The target is YajA, a bacterial protein, and the binder is a nanobody. The site combines a surface of helices and connecting loops with a strand near the target's C-terminus, whose backbone is available for hydrogen bonding.

Target sequence: MIDKPTPEQVKNARVKAGFTQQQAADRFGFTLSAWQAKETTGKTSRGLAAGTYEMLLLLADEHPEYKLTKRN

Starting nanobody: QVQLVESGGALVQPGGSLRLSCAASGFSSGIDIMRWYRQAPGKEREWVAAIRFDDNPKTYEDSVKGRFTISRDDARNTVYLQMNSLKPEDTAVYYCAARPGGYYVGSWGGGGAQHWGQGTQVTVSS

This is the structural model for those sequences.
């Protein structure tokens, strides 16, 4: 089971998935500032939902239990 | 069949530069993302850089930022890693990996959905 990620975990998965912060925000339906809050520690931090983090891990090719698979 | 072939590894002096190439063939559904990894003797393989193929965003591991540049030649289906200001700590076998386009829905079994090259040796030594 994937727990809610820390800001550092979100950043690491994003960069390994090959996204800038703007591109991750666009891909997952956030504003840039909303996405940045998911990678920030401290008072302005806003956690990324665990389900969204799971998809990010799949795109990073680093999910511990599942991987993307070729449909055809 | 899918194939990735790295080239360009060499012995260079500290402060030198080197350009690695990764030629991809057999990806009939295209490529979603290519990454460079490296593995130093006795260490675990580590991610170095990534480039997505949809609009070419590029990301880097912090220790190589500003020194390494990943790039792509669309016409040749080839990805490069330009390595500048090389340090002895950059000594490793460098691998490229690619996830084919058309991948969907996760399946059981972690570890990612990438194809891997055989690696090219980079040695930084005086």

Residues are numbered sequentially along each chain, without an antibody numbering scheme. At the outset, binder Arg35 and Arg99 form salt bridges with target Asp61. The nanobody's third binding loop, CDR3, pairs with the target strand, while CDR2 and the framework cover the region around target Val15 to Gln23. All structures and outcomes here are computed, by assessing predicted interfaces, and none is measured. Each round tests one swap on the incumbent, the best design so far.

## Round 1: Y103P

Proline replaces CDR3 Tyr103, which only grazes target Thr69 and Lys70. Following Y103P, the complex is predicted to be less stable, and the starting design stays. The variant cannot be placed reliably on the target. Proline may restrict the backbone in a way that this version of the loop accommodates poorly.

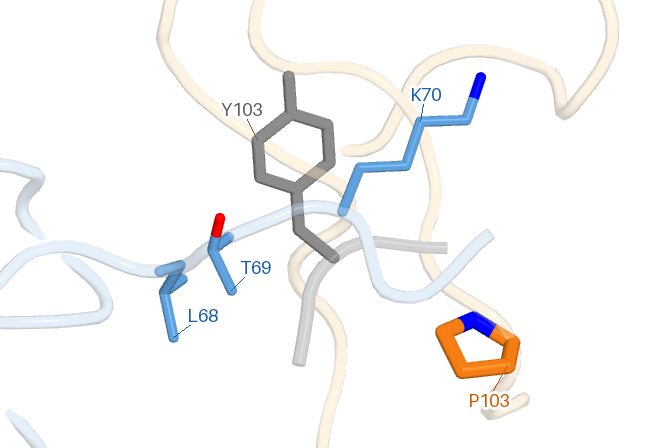
Y103P laid onto the earlier design's pose, with the old side chain gray, the new one orange, and target Leu68, Thr69 and Lys70 blue. In every panel, a dashed line is a polar contact in that particular model; a bond that most other predictions lack is treated as absent in the text.

## Round 2: G111Y

Gly111 of CDR3, in faint contact with target Asp61 and His63, becomes tyrosine. Were the binder to take on G111Y, the expected result would be weaker binding. Tyr111 rests against target Glu62 and forms a backbone hydrogen bond with His63, while binder Ala113 reaches target Lys67. These gains do not explain the decline, which may reflect the loss of glycine's flexibility.

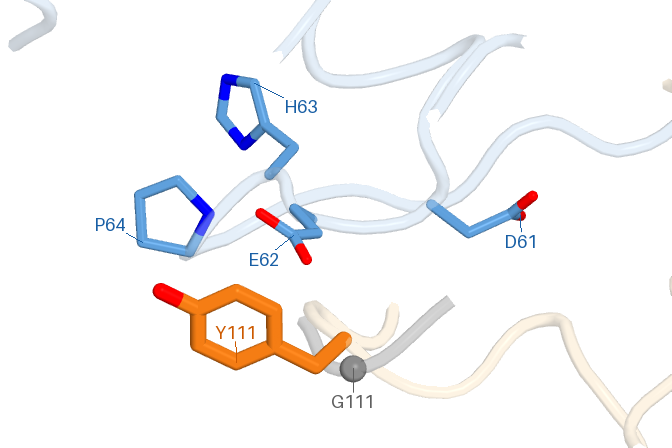
G111Y beside target Asp61, Glu62, His63 and Pro64.

## Round 3: A113G

This swap removes the methyl group of CDR3 Ala113, a residue that lies against target Leu68 and hydrogen-bonds through its backbone to Asp61. Once A113G is introduced, the modelled interaction strengthens, and the variant becomes the incumbent. Gly113 only skims target Asp61, Lys67 and Leu68, but binder Ser28 gains a hydrogen bond to target Lys70. A more pliable loop may settle better as a whole.

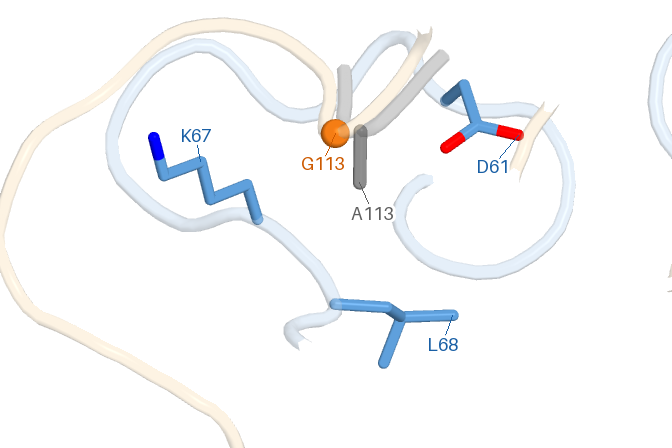
A113G with target Asp61, Lys67 and Leu68.

## Round 4: R52N

Asparagine replaces CDR2 Arg52, which hydrogen-bonds to the backbone of target Ala17 and lies across Gly18 and Phe19, close to the like charge of target Arg27. With R52N, predicted binding weakens sharply. Asn52 keeps the Ala17 and Gly18 contacts but no longer reaches Phe19, and binder Gly109 loses its backbone bond to target Glu65. Arginine's reach apparently outweighs any repulsion.

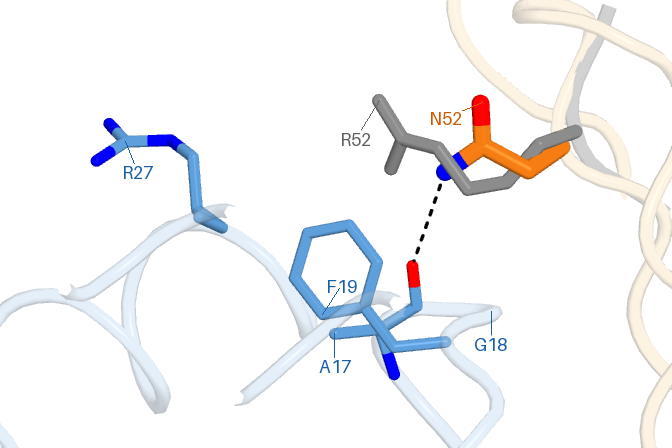
R52N with target Ala17, Gly18, Phe19 and Arg27.

## Round 5: R99P

Arg99 of CDR3 becomes proline. Besides its salt bridge with target Asp61, the arginine contacts Leu68 and hydrogen-bonds to the backbone of Leu59. The R99P variant is expected to bind far less tightly than the incumbent. No dependable binding geometry emerges, plausibly because proline offers neither the charge nor the hydrogen-bond donors that anchor this position.

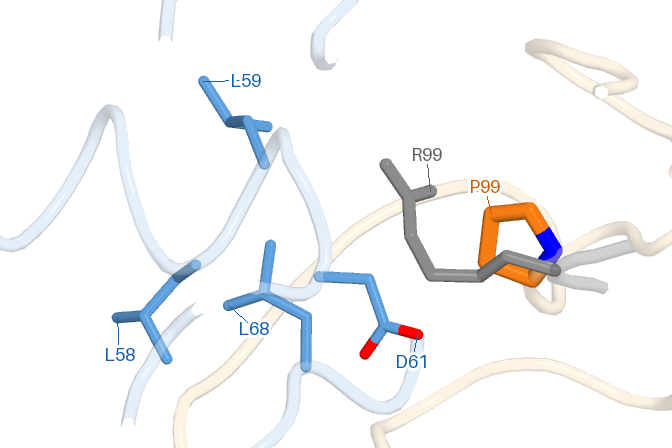
R99P with target Leu58, Leu59, Asp61 and Leu68.

## Round 6: G113I

Isoleucine takes the place of binder Gly113, which lightly brushes target Asp61, Lys67 and Leu68. For the G113I variant, computed affinity falls far below the incumbent's. Its placement on the target is uncertain. A side chain that branches so near the backbone probably hinders the bend that glycine permits.

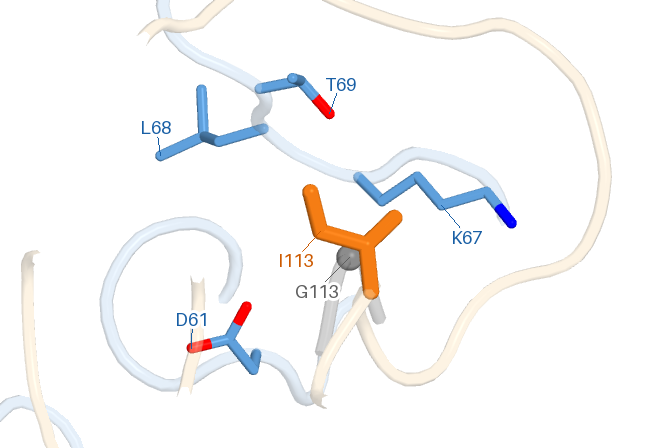
G113I with target Asp61, Lys67, Leu68 and Thr69.

## Round 7: V105S

Serine replaces CDR3 Val105, which pairs backbone to backbone with target Thr69 and leans on Arg71. Following V105S, the modelled complex is less stable. Ser105 has no lasting contact, and binder Ser107 and Gly109 lose their backbone bonds to target Lys67 and Glu65, although binder Gly113 gains one to target Leu68. Valine favors an extended backbone, so it likely supports the whole strand pairing.

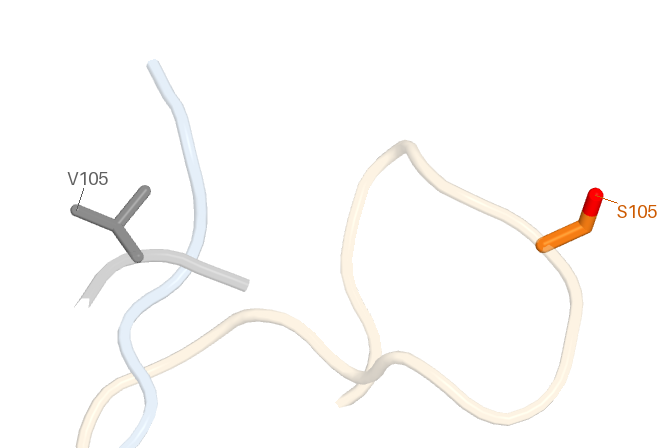
V105S, with the old binder laid onto the new pose and no target residue near enough to be drawn.

## Round 8: W108P

Trp108 of CDR3, which rests on target Tyr66, becomes proline. Were the binder to take on W108P, the predicted result would be improved binding, so the swap is carried forward. Pro108 makes only glancing contact with target Glu65, Tyr66 and Lys67, while binder Ser107 now sits against target Thr69. Proline may hold the loop in a shape suited to pairing, a benefit worth more than the aromatic contact.

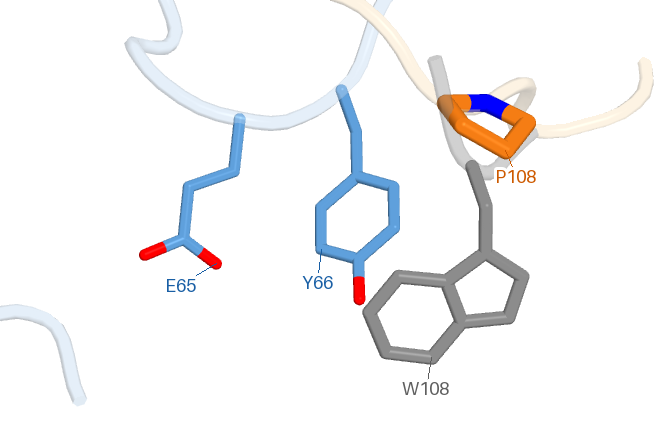
W108P beside target Glu65 and Tyr66.

## Round 9: Q114F

Phenylalanine replaces CDR3 Gln114, which lies against target Asp61. Once Q114F is introduced, the computed interaction weakens greatly. The variant finds no convincing position on the target. A bulky nonpolar ring is probably a poor neighbor for a carboxylate engaged in salt bridges.

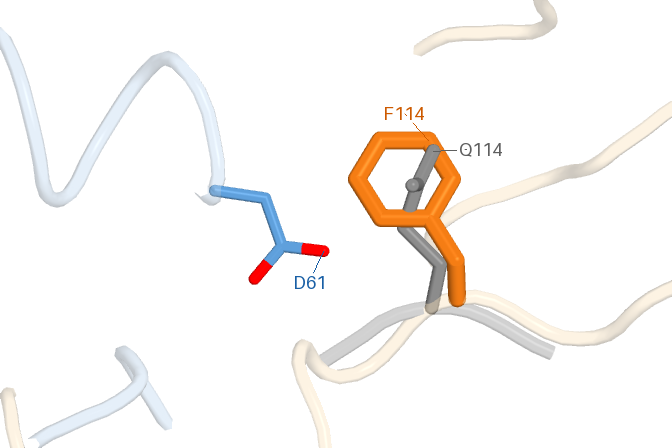
Q114F with target Asp61.

## Round 10: S107T

This swap adds a methyl group to CDR3 Ser107, which pairs with the backbone of target Lys67 and both touches and hydrogen-bonds to Thr69. With S107T, predicted binding holds about steady, and the incumbent keeps serine. Thr107 preserves these contacts, as its hydroxyl would suggest. Binder Ser29 gains contact with target Lys70 while binder Gly111 loses a backbone bond to target His63, changes that may offset each other.

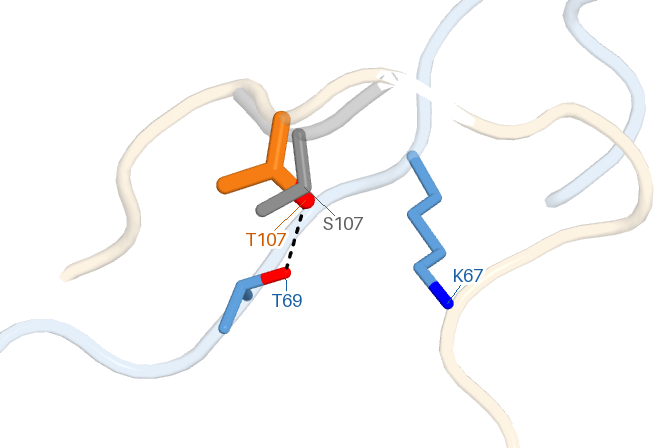
S107T beside target Lys67 and Thr69.

## Round 11: G113H

Histidine replaces binder Gly113, whose backbone hydrogen-bonds to target Asp61 in the current incumbent. The G113H variant is predicted to bind less tightly. His113 keeps that bond and reaches target Thr69, and binder Tyr104 meets target Lys70, but binder Arg99 loses contact with target Leu68. Making room for the ring seems to disturb a more valuable anchor.

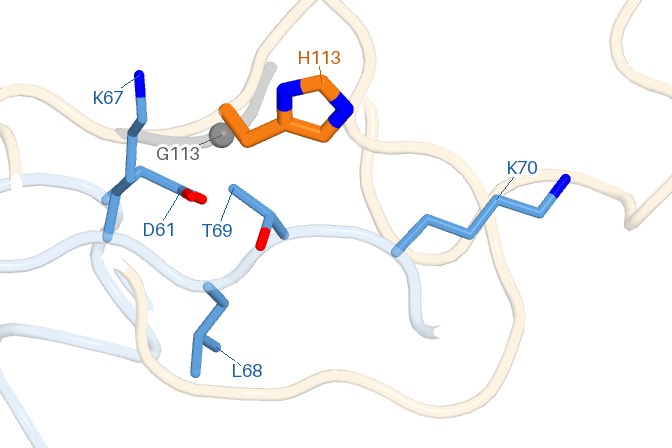
G113H with target Asp61 and Lys67 through Lys70.

## Round 12: Y103D

Binder Tyr103, which now lies against target Arg71 and pairs with its backbone, becomes aspartate. For the Y103D variant, computed affinity stays roughly level, and the incumbent stands. Asp103 retains both interactions without forming a salt bridge, suggesting that the backbone matters more here than a ring or a charge.

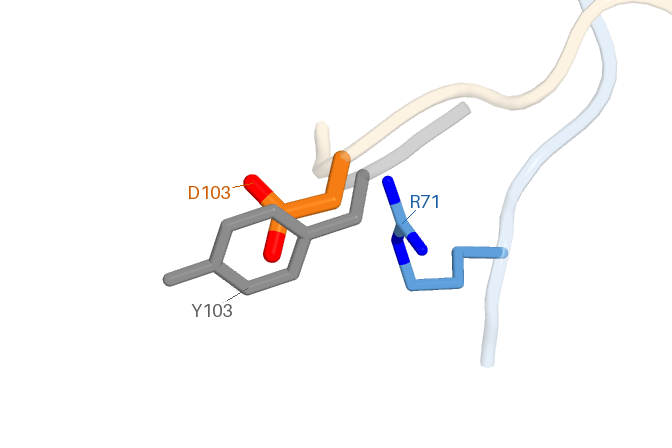
Y103D beside target Arg71.

## Round 13: G113P

Proline replaces binder Gly113 at its backbone hydrogen bond to target Asp61. Following G113P, the complex is expected to be less stable. Pro113 touches target Leu68 but loses the bond, probably because it has no amide hydrogen to donate. Binder Gly101 and Tyr104 gain contacts with target Lys70, whereas binder Ile33 and Ser107 lose their packing against target Ala17 and Thr69, respectively.

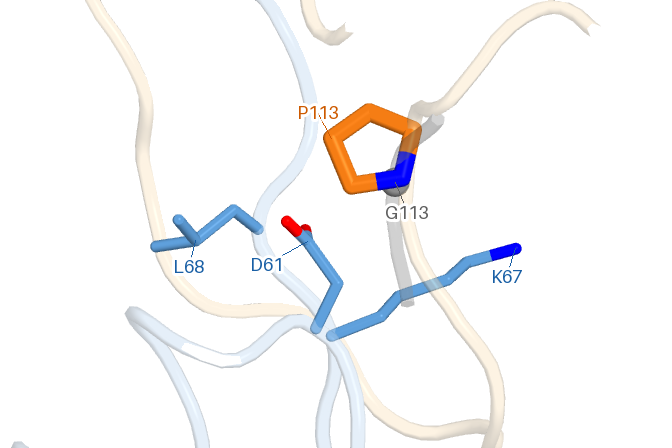
G113P with target Asp61, Lys67 and Leu68.

## Round 14: Y103P

Proline is tried again for binder Tyr103, now paired with target Arg71 in a loop carrying A113G and W108P. Were this binder to take on Y103P, the predicted result would be improved binding, and the swap joins the incumbent. Pro103 keeps the backbone bond and the packing, so contacts alone do not explain the gain. The contrast with round 1 suggests that proline's stiffness helps only once the surrounding loop has a compatible shape.

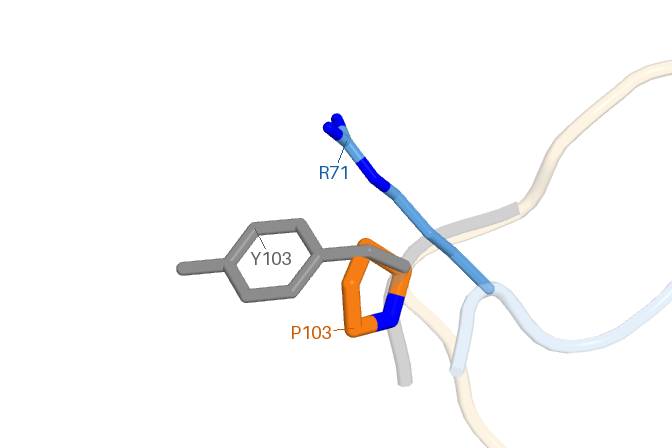
Y103P beside target Arg71.

## Round 15: I33M

Methionine replaces CDR1 Ile33, which sits against target Ala17. Once I33M is introduced, the modelled interaction weakens markedly. Met33 still touches Ala17, but binder Arg35 loses its packing against target Ala60, as does binder Arg99 against target Asp61 and Leu68. The compact, branched isoleucine may brace these arginines better than a long, flexible side chain can.

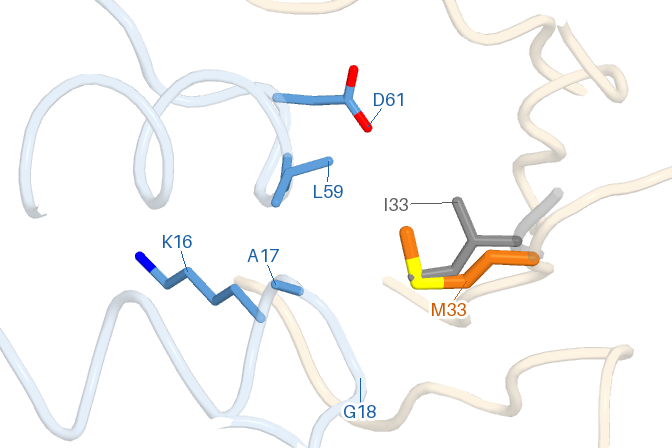
I33M with target Lys16, Ala17, Gly18, Leu59 and Asp61.

## Round 16: Q114H

Binder Gln114, in contact with target Asp61, becomes histidine. With Q114H, predicted binding weakens. His114 still touches Asp61, so the contacts give no clear cause. Together with the larger loss for phenylalanine, the result suggests a preference for a flexible polar side chain over a ring.

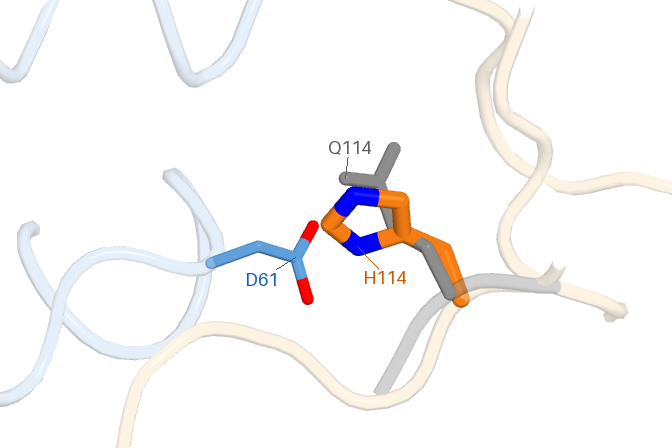
Q114H beside target Asp61.

## Round 17: P57T

Threonine replaces CDR2 Pro57, which rests against target Gln23. The P57T variant is expected to bind more tightly than the incumbent, and takes its place. Thr57 keeps the packing and adds a hydrogen bond to Gln23, as does binder Asp55. Binder Ile33 and Arg52 give up their contacts with target Ala17, but supplying polar partners to the glutamine appears to more than repay that cost.

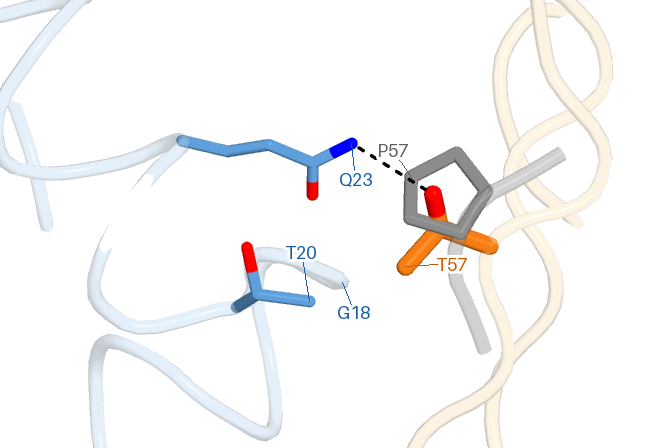
P57T with target Gly18, Thr20 and Gln23.

## Round 18: S107T

Threonine is tested on the updated incumbent in place of Ser107, which still bonds to target Lys67 and Thr69. For this S107T variant, predicted affinity stays about level, and serine is retained. The contacts are unchanged, so the extra methyl group seems to be tolerated without contributing.

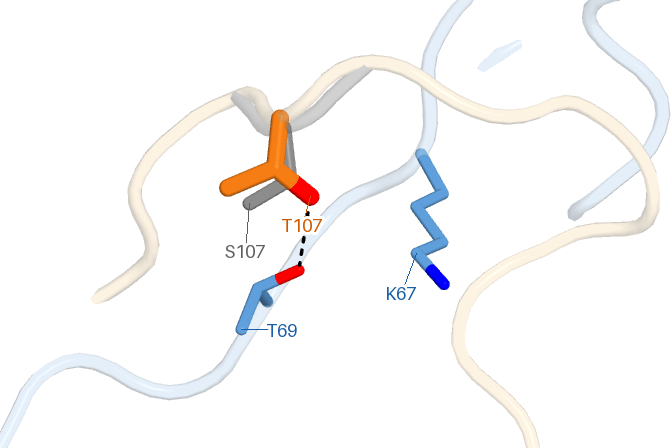
S107T with target Lys67 and Thr69.

## Round 19: G111N

Asparagine replaces binder Gly111, which scarcely meets target Asp61 and His63. Following G111N, the computed complex is much less stable, and the incumbent stays. No trustworthy bound arrangement is found. Since the larger tyrosine costs less, bulk alone cannot be the cause, and the loop may depend on glycine's backbone freedom.

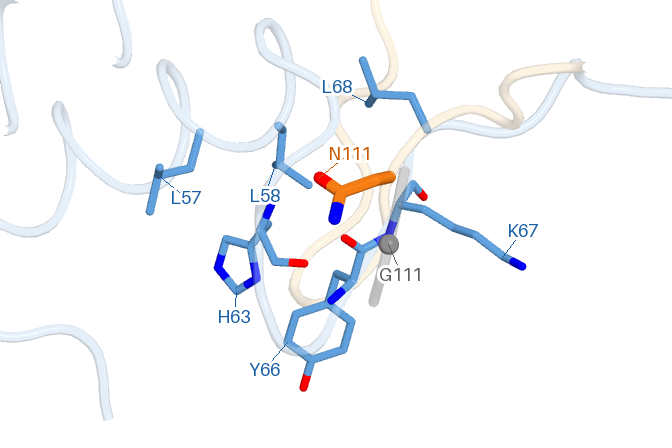
G111N laid onto the earlier design's pose, with target Leu57, Leu58, His63 and Tyr66 through Leu68.

## What the predictions favor

The best design carries A113G, W108P, Y103P and P57T. It is predicted to bind far better than the start, and its interface is modelled with confidence.

Final nanobody: QVQLVESGGALVQPGGSLRLSCAASGFSSGIDIMRWYRQAPGKEREWVAAIRFDDNTKTYEDSVKGRFTISRDDARNTVYLQMNSLKPEDTAVYYCAARPGGPYVGSPGGGGGQHWGQGTQVTVSS

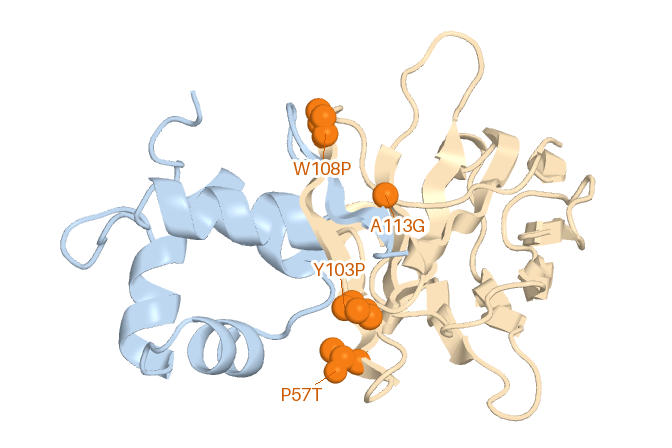
The whole final complex, with the target pale blue, the binder pale orange and the side chains that differ from the start as orange spheres.

The predictions favor a binder that surrounds target Asp61 with charged and polar partners: Arg35 and Arg99 for salt bridges, the Gly113 backbone for a hydrogen bond, and Gln114 alongside. Binder Ile33 appears to support this cluster. Nearby, they favor the long Arg52 across target Gly18 and Phe19, and the polar Thr57 and Asp55 at target Gln23. Framework Trp47 and Thr59 cover target Val15, and binder Asp62 pairs with target Lys11, although no swap tests these positions.

Along the target strand, the preference is for backbone pairing, with binder Pro103, Val105, Ser107 and Gly109 facing target Arg71, Thr69, Lys67 and Glu65. In the binder, this calls for strand-forming valine at 105, a small hydroxyl side chain at 107, proline at 108, and proline at 103 once the loop suits it. The predictions disfavor side chains at 111 and 113, rings at 114, methionine at 33, and giving up the arginines at 52 and 99. Added local contacts seem to count for little when they cost the loop its shape or unsettle the cluster around target Asp61.